Side-chain swaps in a nanobody against a cupin domain

The starting design was a nanobody whose three binding loops, CDR1, CDR2 and CDR3, lay against strands of its target, a Cupin type-2 domain-containing protein. All structures and binding effects described here, however plausible, were computed and not measured.

Target sequence: MRDFPEFMKSSLNRISSKEQNTKDIEGYFYNGADGSQMAFWTCHSDRISKKHTHEFVEYMVCVSGQYTVIMNDKEYVLNPGDEILIPKGTEQWGKCIAGTRTIHAFGGKRIHGESES

Starting nanobody: QVQLVESGGGLVQAGGSLRLSCAASGFTSDTLYSAWFRRAPGKEREFVAAIRWIGGTTYYTDSVKGRFTISRDHAKNTVSLQMNSLRPEDTAVYYCARAIFFSRKELTMNDPYWGQGTRVTVSA

Modelled complex:
């Protein structure tokens, strides 16, 4: 997947910068009927995320580039095709190189969407 | 309590076959991969085979490719290792492992759940 498909680029699916732990990344999300979410991110430059914790499980796969997840003082280096399951309640952060693309599944609501008038 | 229990080890002549099994119990969370590692006398534990639970993609260390087959059974929550054309160099304690991460490039797992091991002895 070289770019986001046209149907993903809806403004209703765009992840706002307020809801991202990493500056200057591009993301789109979809809601599951069961309250889960799927998100697609592209990191356009080398970035480091803020530390964060989720009250639900997170699955992540690296599509291109390289994403490193840090949790429990351990590094997990994801090359294209590598995946990880991040347990509920785990404090994590990450780093990516320019051009890194990742897909995430959240076992709950990670992204609330912008509601701005 | 999470437990992994290996079975199927034993003494076998070179060229023979064995099938190892790994039963899981007490798991409260999902994991992505199961694997077999082995430790020969006086050596460090080494990777043998891994399988992704969803989709069934498999990985093998070079010395066992074409001889060993890893498989999994979702209904029984078990992982198996079919070992054919056994060699004396395959003599080791075999450990089942299960983890949230498997490095496809390095053929390693970070912080897996481990079984207690089952001994395989291959006589000349």
């Amino acid at each position: 997947m070289r770019d986001f498909p046209e149907f993903m680029k809806s403004s209703l699916n765009r992840i706002s910068s307020k809801e991202q732990n990493t500056k200057d990344i591009e993301g789109y999300f979809y809601n599951g009927a069961d309250g889960s979410q799927m998100a697609f991110w592209t990191c356009h430059s080398d970035r480091i995320s803020k530390k964060h914790t989720h009250e639900f499980v997170e699955y992540m796969v690296c599509v291109s580039g390289q994403y490193t997840v840090i949790m429990n003082d351990k590094e997990y280096v994801l090359n294209p095709g590598d995946e990880i399951l991040i347990p509920k309640g785990t404090e994590q952060w990450g780093k990516c190189i320019a051009g890194t693309r990742t897909i995430h599944a959240f076992g709950g609501k990670r992204i609330h969407g912008e509601s701005e008038s | 309590q999470v437990q992994l229990v290996e079975s199927g080890g034993g003494l076998v002549q070179a060229g023979g076959s064995l099938r190892l099994s790994c039963a899981a119990s007490g798991f409260t969370s999902d994991t992505l991969y199961s694997a077999w590692f082995r430790r020969a006398p006086g050596k460090e534990r080494e990777f043998v085979a891994a399988i992704r639970w969803i989709g069934g993609t498999t990985y093998y260390t070079d010395s066992v490719k074409g001889r060993f087959t890893i498989s999994r059974d979702h209904a029984k929550n078990t992982v198996s290792l079919q070992m054919n054309s056994l060699r004396p160099e395959d003599t080791a304690v075999y450990y089942c492992a299960r983890a949230i991460f498997f490095s496809r490039k390095e053929l390693t797992m970070n912080d897996p759940y481990w079984g207690q091991g089952t001994r395989v002895t291959v006589s000349a």

Residues are numbered sequentially along each chain, not by an antibody scheme. In CDR1, Leu32 nestled against the target's Tyr59, Glu83, Ile84 and Leu85. Target Glu83 also took a hydrogen bond from the nanobody's Tyr33 and formed a salt bridge with Arg52 of CDR2.

In CDR3, Ile100 paired backbone to backbone with target Leu85, and Phe101 rested on target Tyr76, Leu78 and Ile84. Further along the loop, Arg104 and Asn110 hydrogen-bonded to the target's backbone at Gly81 and Glu75 respectively, while Asp111 formed a salt bridge with target Lys74.

The first design swapped Lys105 to His in CDR3 and was disfavored by the calculation. The lysine had only grazed target Asn79, and the variant could not be placed reliably on the target. So light a contact did not explain the result. The starting design was kept.

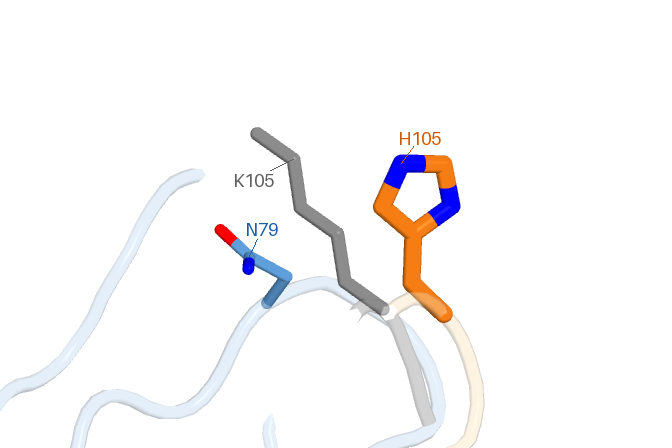
Lys105 to His beside target Asn79, with the old side chain in gray, the new one in orange and the target in blue. Here and below, any dashes link polar atoms that lie close in one sampled model; the text follows the consensus of the predictions, so the two can differ.

Trp53 to Leu in CDR2 came with Phe101 to Trp and Glu106 to Asp in CDR3, and the modelled interface improved. Positions 53 and 106 had no lasting contact with the target before or after. Trp101 stayed on target Tyr76 and Ile84, left Leu78 and gained a hydrogen bond to the backbone of Val77. Tryptophan has a ring NH that phenylalanine lacks, so it can donate such a bond while covering a hydrophobic surface. Elsewhere, Arg104 gained a salt bridge with target Asp82, and Asn110 settled against target Lys74. Trp101 was a plausible contributor, but its effect was not isolated. All three swaps were carried forward.

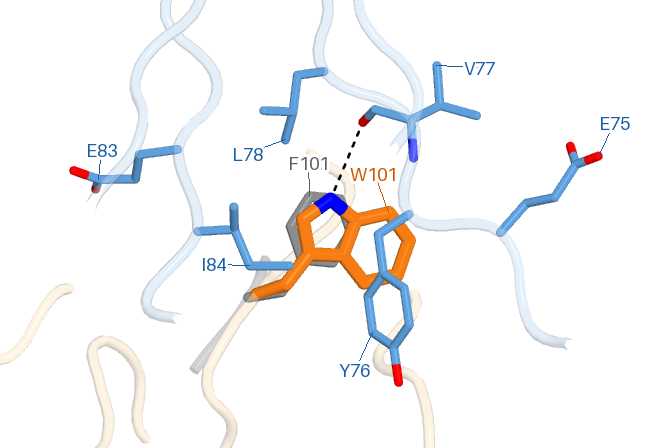
Phe101 to Trp among target Tyr76, Val77, Leu78 and Ile84.

The calculation favored the next design, Thr57 to Ser in CDR2 with Thr108 to Arg in CDR3. Neither position touched the target consistently in either form, although the nanobody's Trp101 now also leaned on target Val77. An indirect effect on loop shape was possible, but the contacts gave no firm explanation. This became the best design so far.

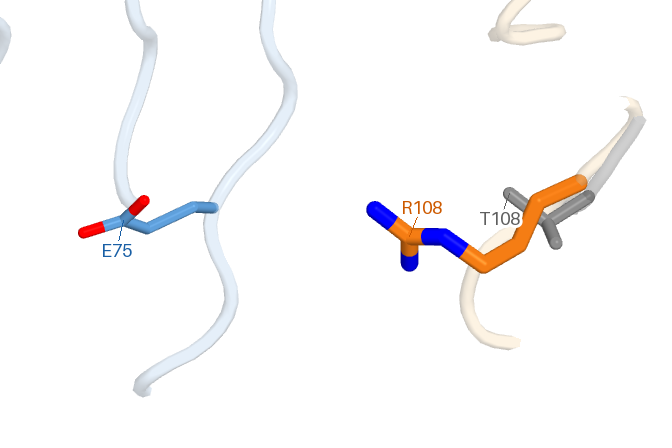
Thr108 to Arg, shown with target Glu75.

With Ile100 to Met and Asp111 to Asn, both in CDR3, the modelled interface deteriorated sharply. Ile100 had been lying against target Ile84; methionine kept the backbone bond to Leu85 and spread over Met71, Tyr76, Leu85 and Pro87. Asn111 gained a hydrogen bond to target Tyr76 but, being neutral, lost the salt bridge to Lys74, from which the nanobody's Asn110 also drew away. The lost charge or the more flexible methionine may have outweighed the wider contact. Neither swap was kept.

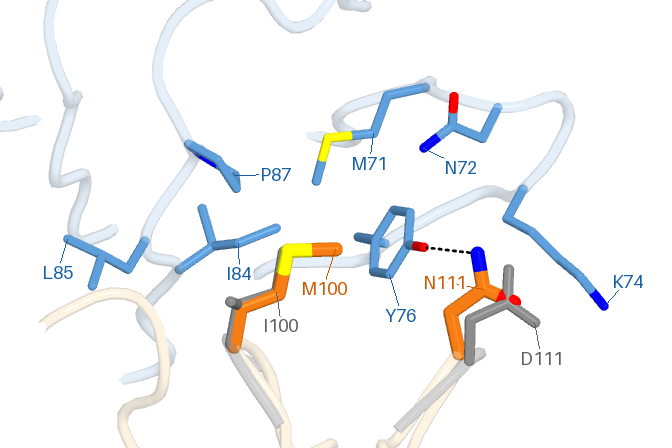
Ile100 to Met and Asp111 to Asn, with target Met71, Lys74, Tyr76, Ile84, Leu85 and Pro87.

Leu32 to Ile in CDR1, combined with Arg104 to Asn and Asn110 to Thr in CDR3, was expected to reduce affinity greatly. No dependable placement emerged, leaving only the old contacts as evidence. Isoleucine branches closer to the backbone than leucine and may have fitted poorly by target Tyr59 and Leu85. Asparagine could not supply the charge that Arg104 had offered target Asp82, and threonine may have missed the backbone of target Glu75.

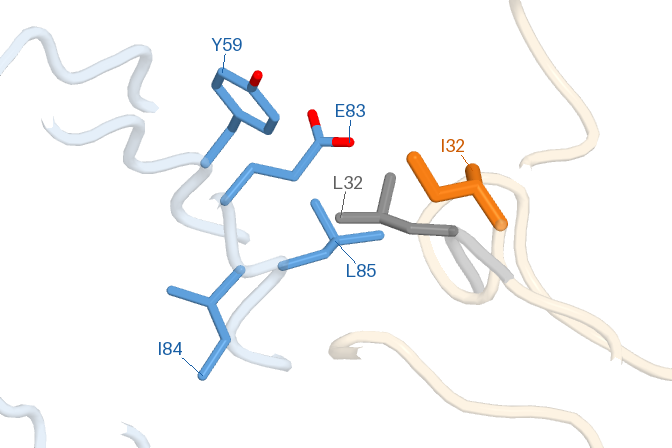
Leu32 to Ile, laid onto the earlier design's pose, with target Tyr59, Glu83, Ile84 and Leu85.

A single swap in CDR2, Arg52 to Tyr, was strongly disfavored by the calculation. Arginine had lain against target Glu83 and paired with its negative charge, whereas the tyrosine variant had no clear binding position. A neutral ring probably could not stand in for that salt bridge.

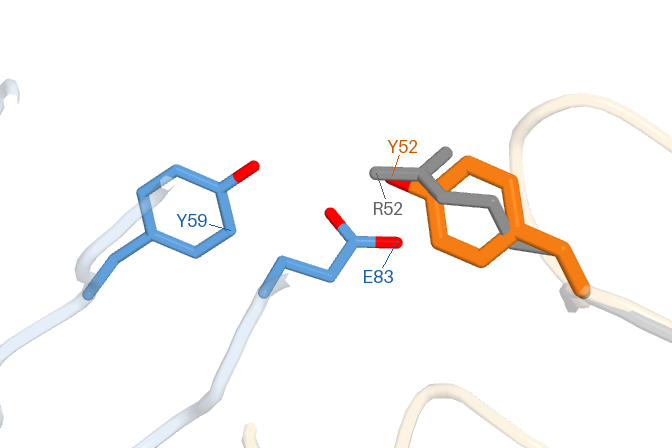
Arg52 to Tyr, laid onto the earlier design's pose, with target Tyr59 and Glu83.

Swapping Asn110 to Arg in CDR3 made the modelled interface deteriorate. Like asparagine, arginine touched target Lys74 and Tyr76 and hydrogen-bonded to the backbone of Glu75, so the contacts did not account for the difference. A positive charge beside target Lys74 may have been unwelcome. Asn110 stayed.

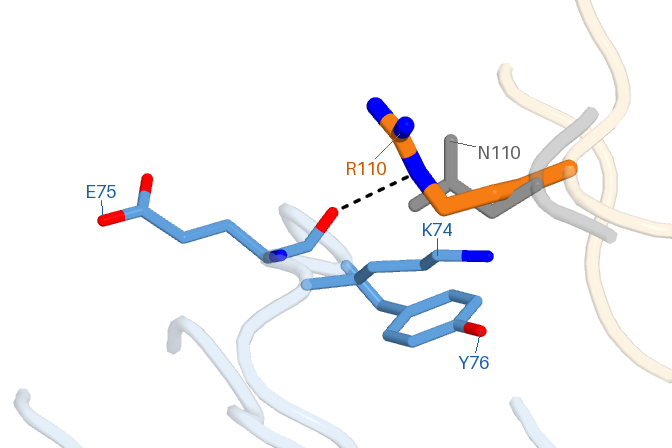
Asn110 to Arg beside target Lys74, Glu75 and Tyr76.

In CDR1, Ser29 to Asp was expected to enhance affinity. Serine had made no stable contact, and aspartate only brushed target Leu85. A carboxylate has little to gain from a leucine side chain, so any benefit may have come through loop shape or longer-range electrostatics. Asp29 joined the best design so far.

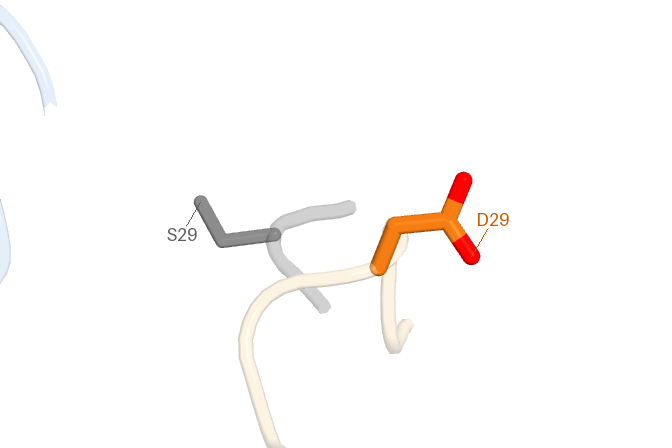
Ser29 to Asp, with the old nanobody laid onto the new pose and no target residue near enough to draw.

Arg104 to Tyr in CDR3 followed, and the calculation disfavored it heavily. Arginine had hydrogen-bonded to the backbone of target Pro80, rested on Gly81 and formed a salt bridge with Asp82. With tyrosine, the nanobody's position became uncertain. This site appeared to suit arginine's combination of reach, hydrogen-bond donors and positive charge.

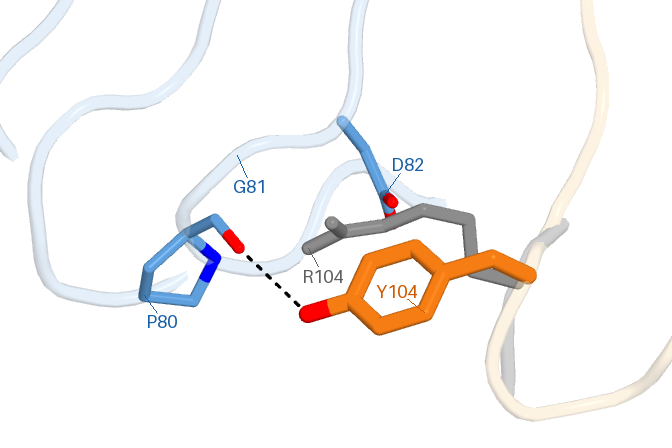
Arg104 to Tyr with target Pro80, Gly81 and Asp82.

The modelled interface deteriorated markedly with Leu32 to Phe, Tyr33 to Arg and Arg104 to His. The variant could not be positioned with confidence. It put a larger ring where leucine had fitted, removed the tyrosine that bonded to target Glu83, and offered target Asp82 a shorter, mostly neutral partner. Any of these could have contributed.

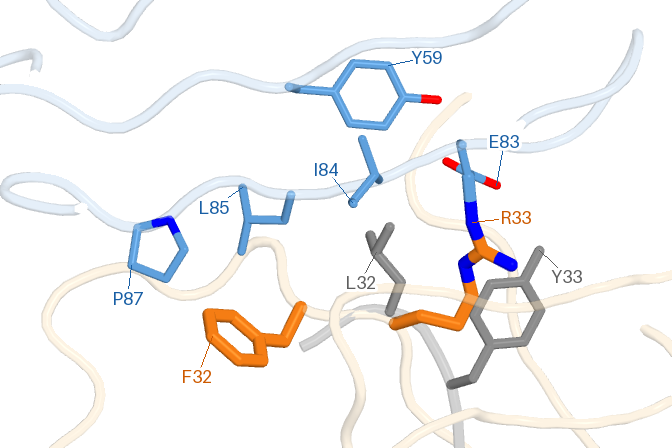
Leu32 to Phe and Tyr33 to Arg near target Tyr59, Glu83, Ile84 and Leu85.

Two CDR1 swaps, Asp30 to Leu and Leu32 to Tyr, were together expected to reduce affinity substantially. Asp30 had only skimmed target Leu85, while Leu32 had sat against Tyr59 and the stretch from Glu83 to Leu85. A bulkier, more polar tyrosine there seemed the likelier cause, but there was no trustworthy pose to check, and the swaps were not separated.

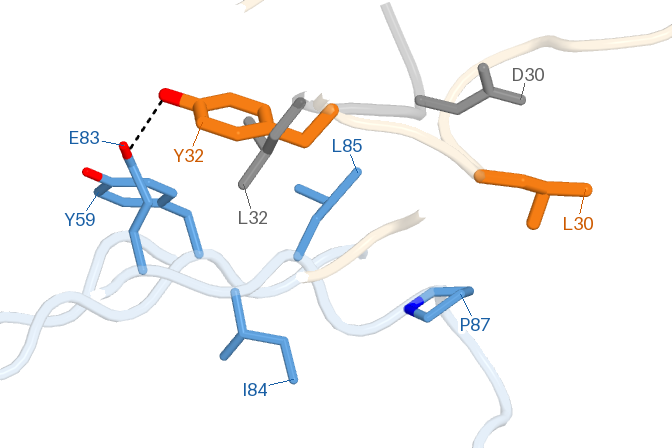
Leu32 to Tyr and Asp30 to Leu, with target Tyr59, Glu83, Ile84, Leu85 and Pro87.

Ile100 to Phe, made alone in CDR3, was strongly disfavored by the calculation. Phenylalanine retained both the backbone bond and the packing with target Leu85, and it also reached Met71, Tyr76 and Ile84. As in the methionine design, however, the nanobody's Asn110 lost its contact with target Lys74. A larger residue at position 100 may have nudged the rest of the loop, a reminder that touching more of the target need not mean fitting it better.

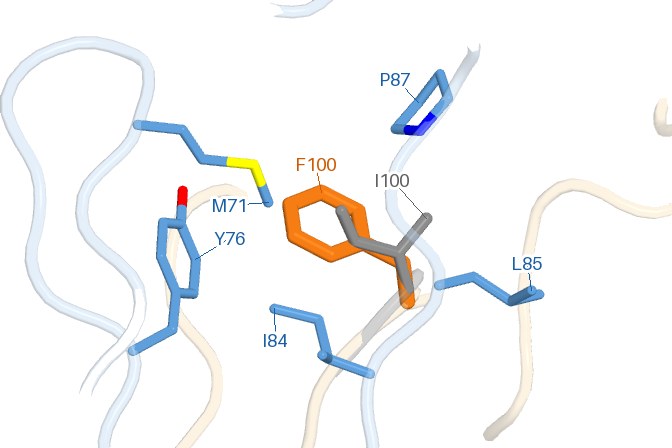
Ile100 to Phe among target Met71, Tyr76, Ile84, Leu85 and Pro87.

Another design joined Leu32 to Arg, Arg52 to Lys and Arg104 to Tyr, one swap in each loop, and the modelled interface deteriorated severely. No convincing bound arrangement was found. Arg32 brought a charge to a largely hydrophobic patch, and Lys52 kept the charge suited to target Glu83 but lacked arginine's broad, flat tip. Tyr104 had already been heavily disfavored alone, so little could be concluded about the other two.

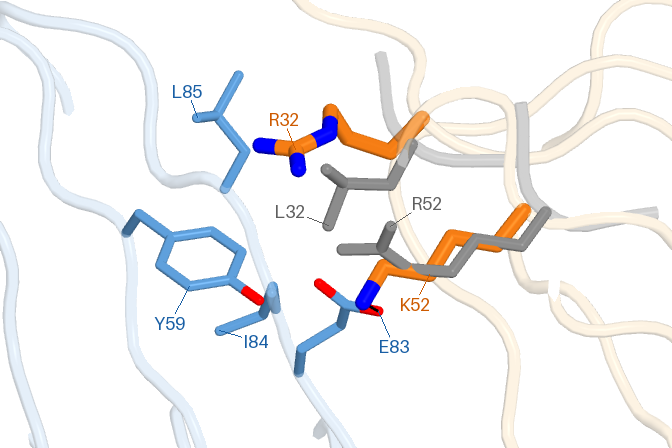
Leu32 to Arg and Arg52 to Lys, with target Tyr59, Glu83, Ile84 and Leu85.

Pairing Ile100 to Val with Trp101 to Leu in CDR3 was expected to reduce affinity by a wide margin. The new contacts could not be modelled reliably. Both side chains were smaller, which probably left less surface against target Tyr76, Val77, Ile84 and Leu85, and leucine had no ring NH to offer the backbone of Val77.

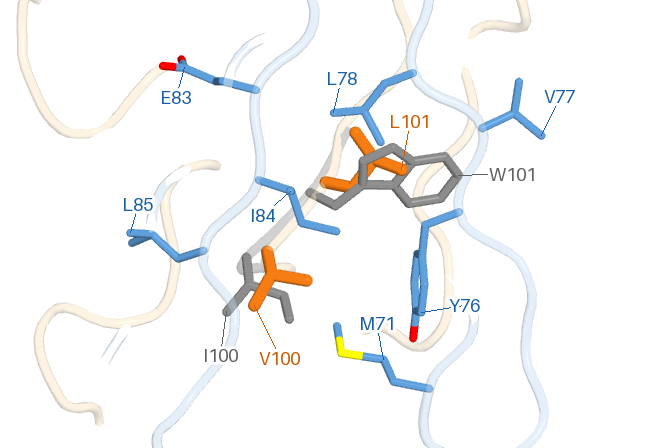
Trp101 to Leu and Ile100 to Val, with target Tyr76, Val77, Ile84 and Leu85.

The calculation strongly disfavored Tyr33 to Phe together with Arg104 to Asn and Asn110 to Phe. Where this variant sat was unclear. Each swap removed a polar feature: the hydroxyl facing target Glu83, the charge facing Asp82 and the amide near the backbone of Glu75. Losing those interactions was a reasonable explanation, though their shares were unknown.

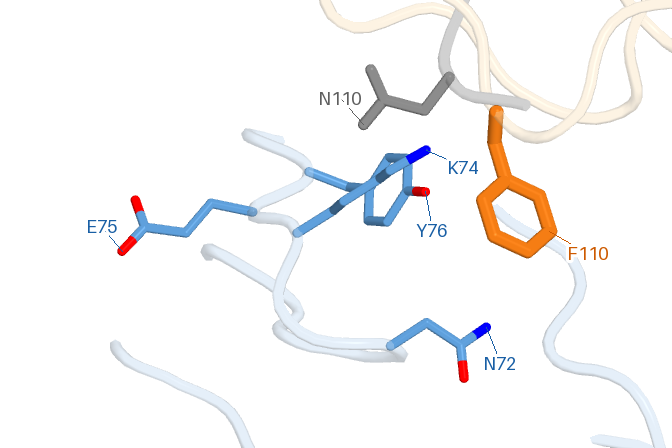
Asn110 to Phe with target Asn72, Lys74, Glu75 and Tyr76.

After Asp29 to Asn and Tyr33 to Asp in CDR1, the modelled interface deteriorated greatly. The nanobody found no well-defined position. Asp29 had scarcely reached target Leu85, but Tyr33 had both touched and hydrogen-bonded to target Glu83. A short, acidic side chain at position 33 might have repelled that glutamate.

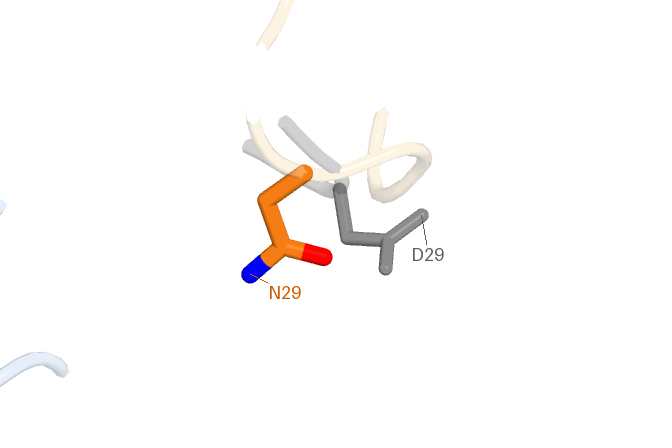
Asp29 to Asn, laid onto the earlier design's pose, with no target residue near enough to draw.

Leu32 to Tyr and Tyr33 to His in CDR1, with Lys105 to Gln in CDR3, were expected to reduce affinity steeply. This variant also lacked a reliable placement. It may have disturbed the packing and hydrogen bond around target Glu83, although the earlier histidine swap at position 105 suggested that losing the lysine near target Asn79 could matter too.

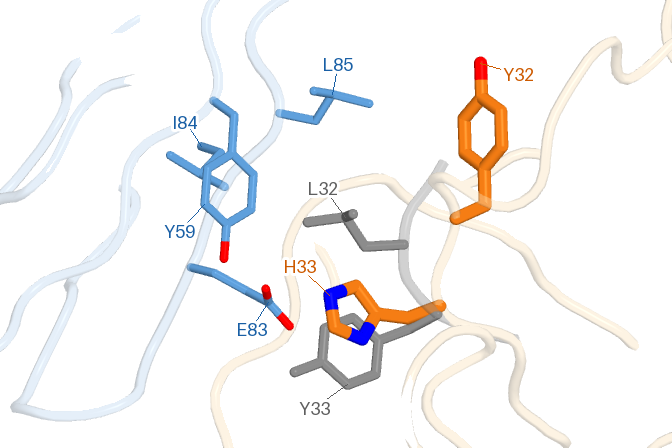
Leu32 to Tyr and Tyr33 to His, laid onto the earlier design's pose, with target Tyr59, Glu83, Ile84 and Leu85.

The best design overall carried Ser29 to Asp, Trp53 to Leu, Thr57 to Ser, Phe101 to Trp, Glu106 to Asp and Thr108 to Arg. The calculation favored it strongly over the start, and its interface was predicted with moderate confidence.

Final nanobody: QVQLVESGGGLVQAGGSLRLSCAASGFTDDTLYSAWFRRAPGKEREFVAAIRLIGGSTYYTDSVKGRFTISRDHAKNTVSLQMNSLRPEDTAVYYCARAIWFSRKDLRMNDPYWGQGTRVTVSA

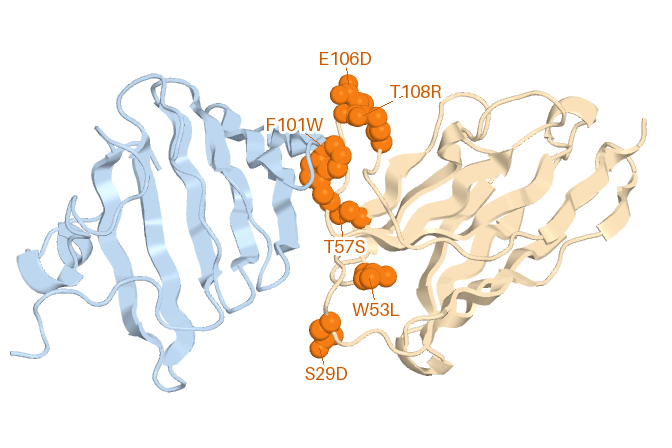
The final complex, with the target in pale blue, the nanobody in pale orange and the side chains that differ from the start as orange spheres.

Against this target, the predictions favored well-fitted hydrophobic packing flanked by complementary charges. The nanobody's Leu32 and Ile100 supplied medium-sized aliphatic side chains around target Leu85, with Ile100 also bonding to its backbone. Trp101 supplied a large aromatic ring over target Tyr76 and Ile84 and a hydrogen bond to Val77. Around them, Arg52 and Tyr33 engaged target Glu83, Arg104 met target Asp82, Asp111 met target Lys74, and a neutral Asn110 bonded to the backbone of target Glu75.

Single swaps argued most clearly against tyrosine at nanobody position 52 or 104 and phenylalanine at 100, and less strongly against arginine at 110 or histidine at 105. Combined swaps suggested, with less certainty, keeping Leu32, Tyr33 and the charge of Asp111, and not shrinking positions 100 and 101 together. The designs favored by the calculation preserved the existing salt bridges and, apart from Trp101, changed only positions with little or no direct contact with the target.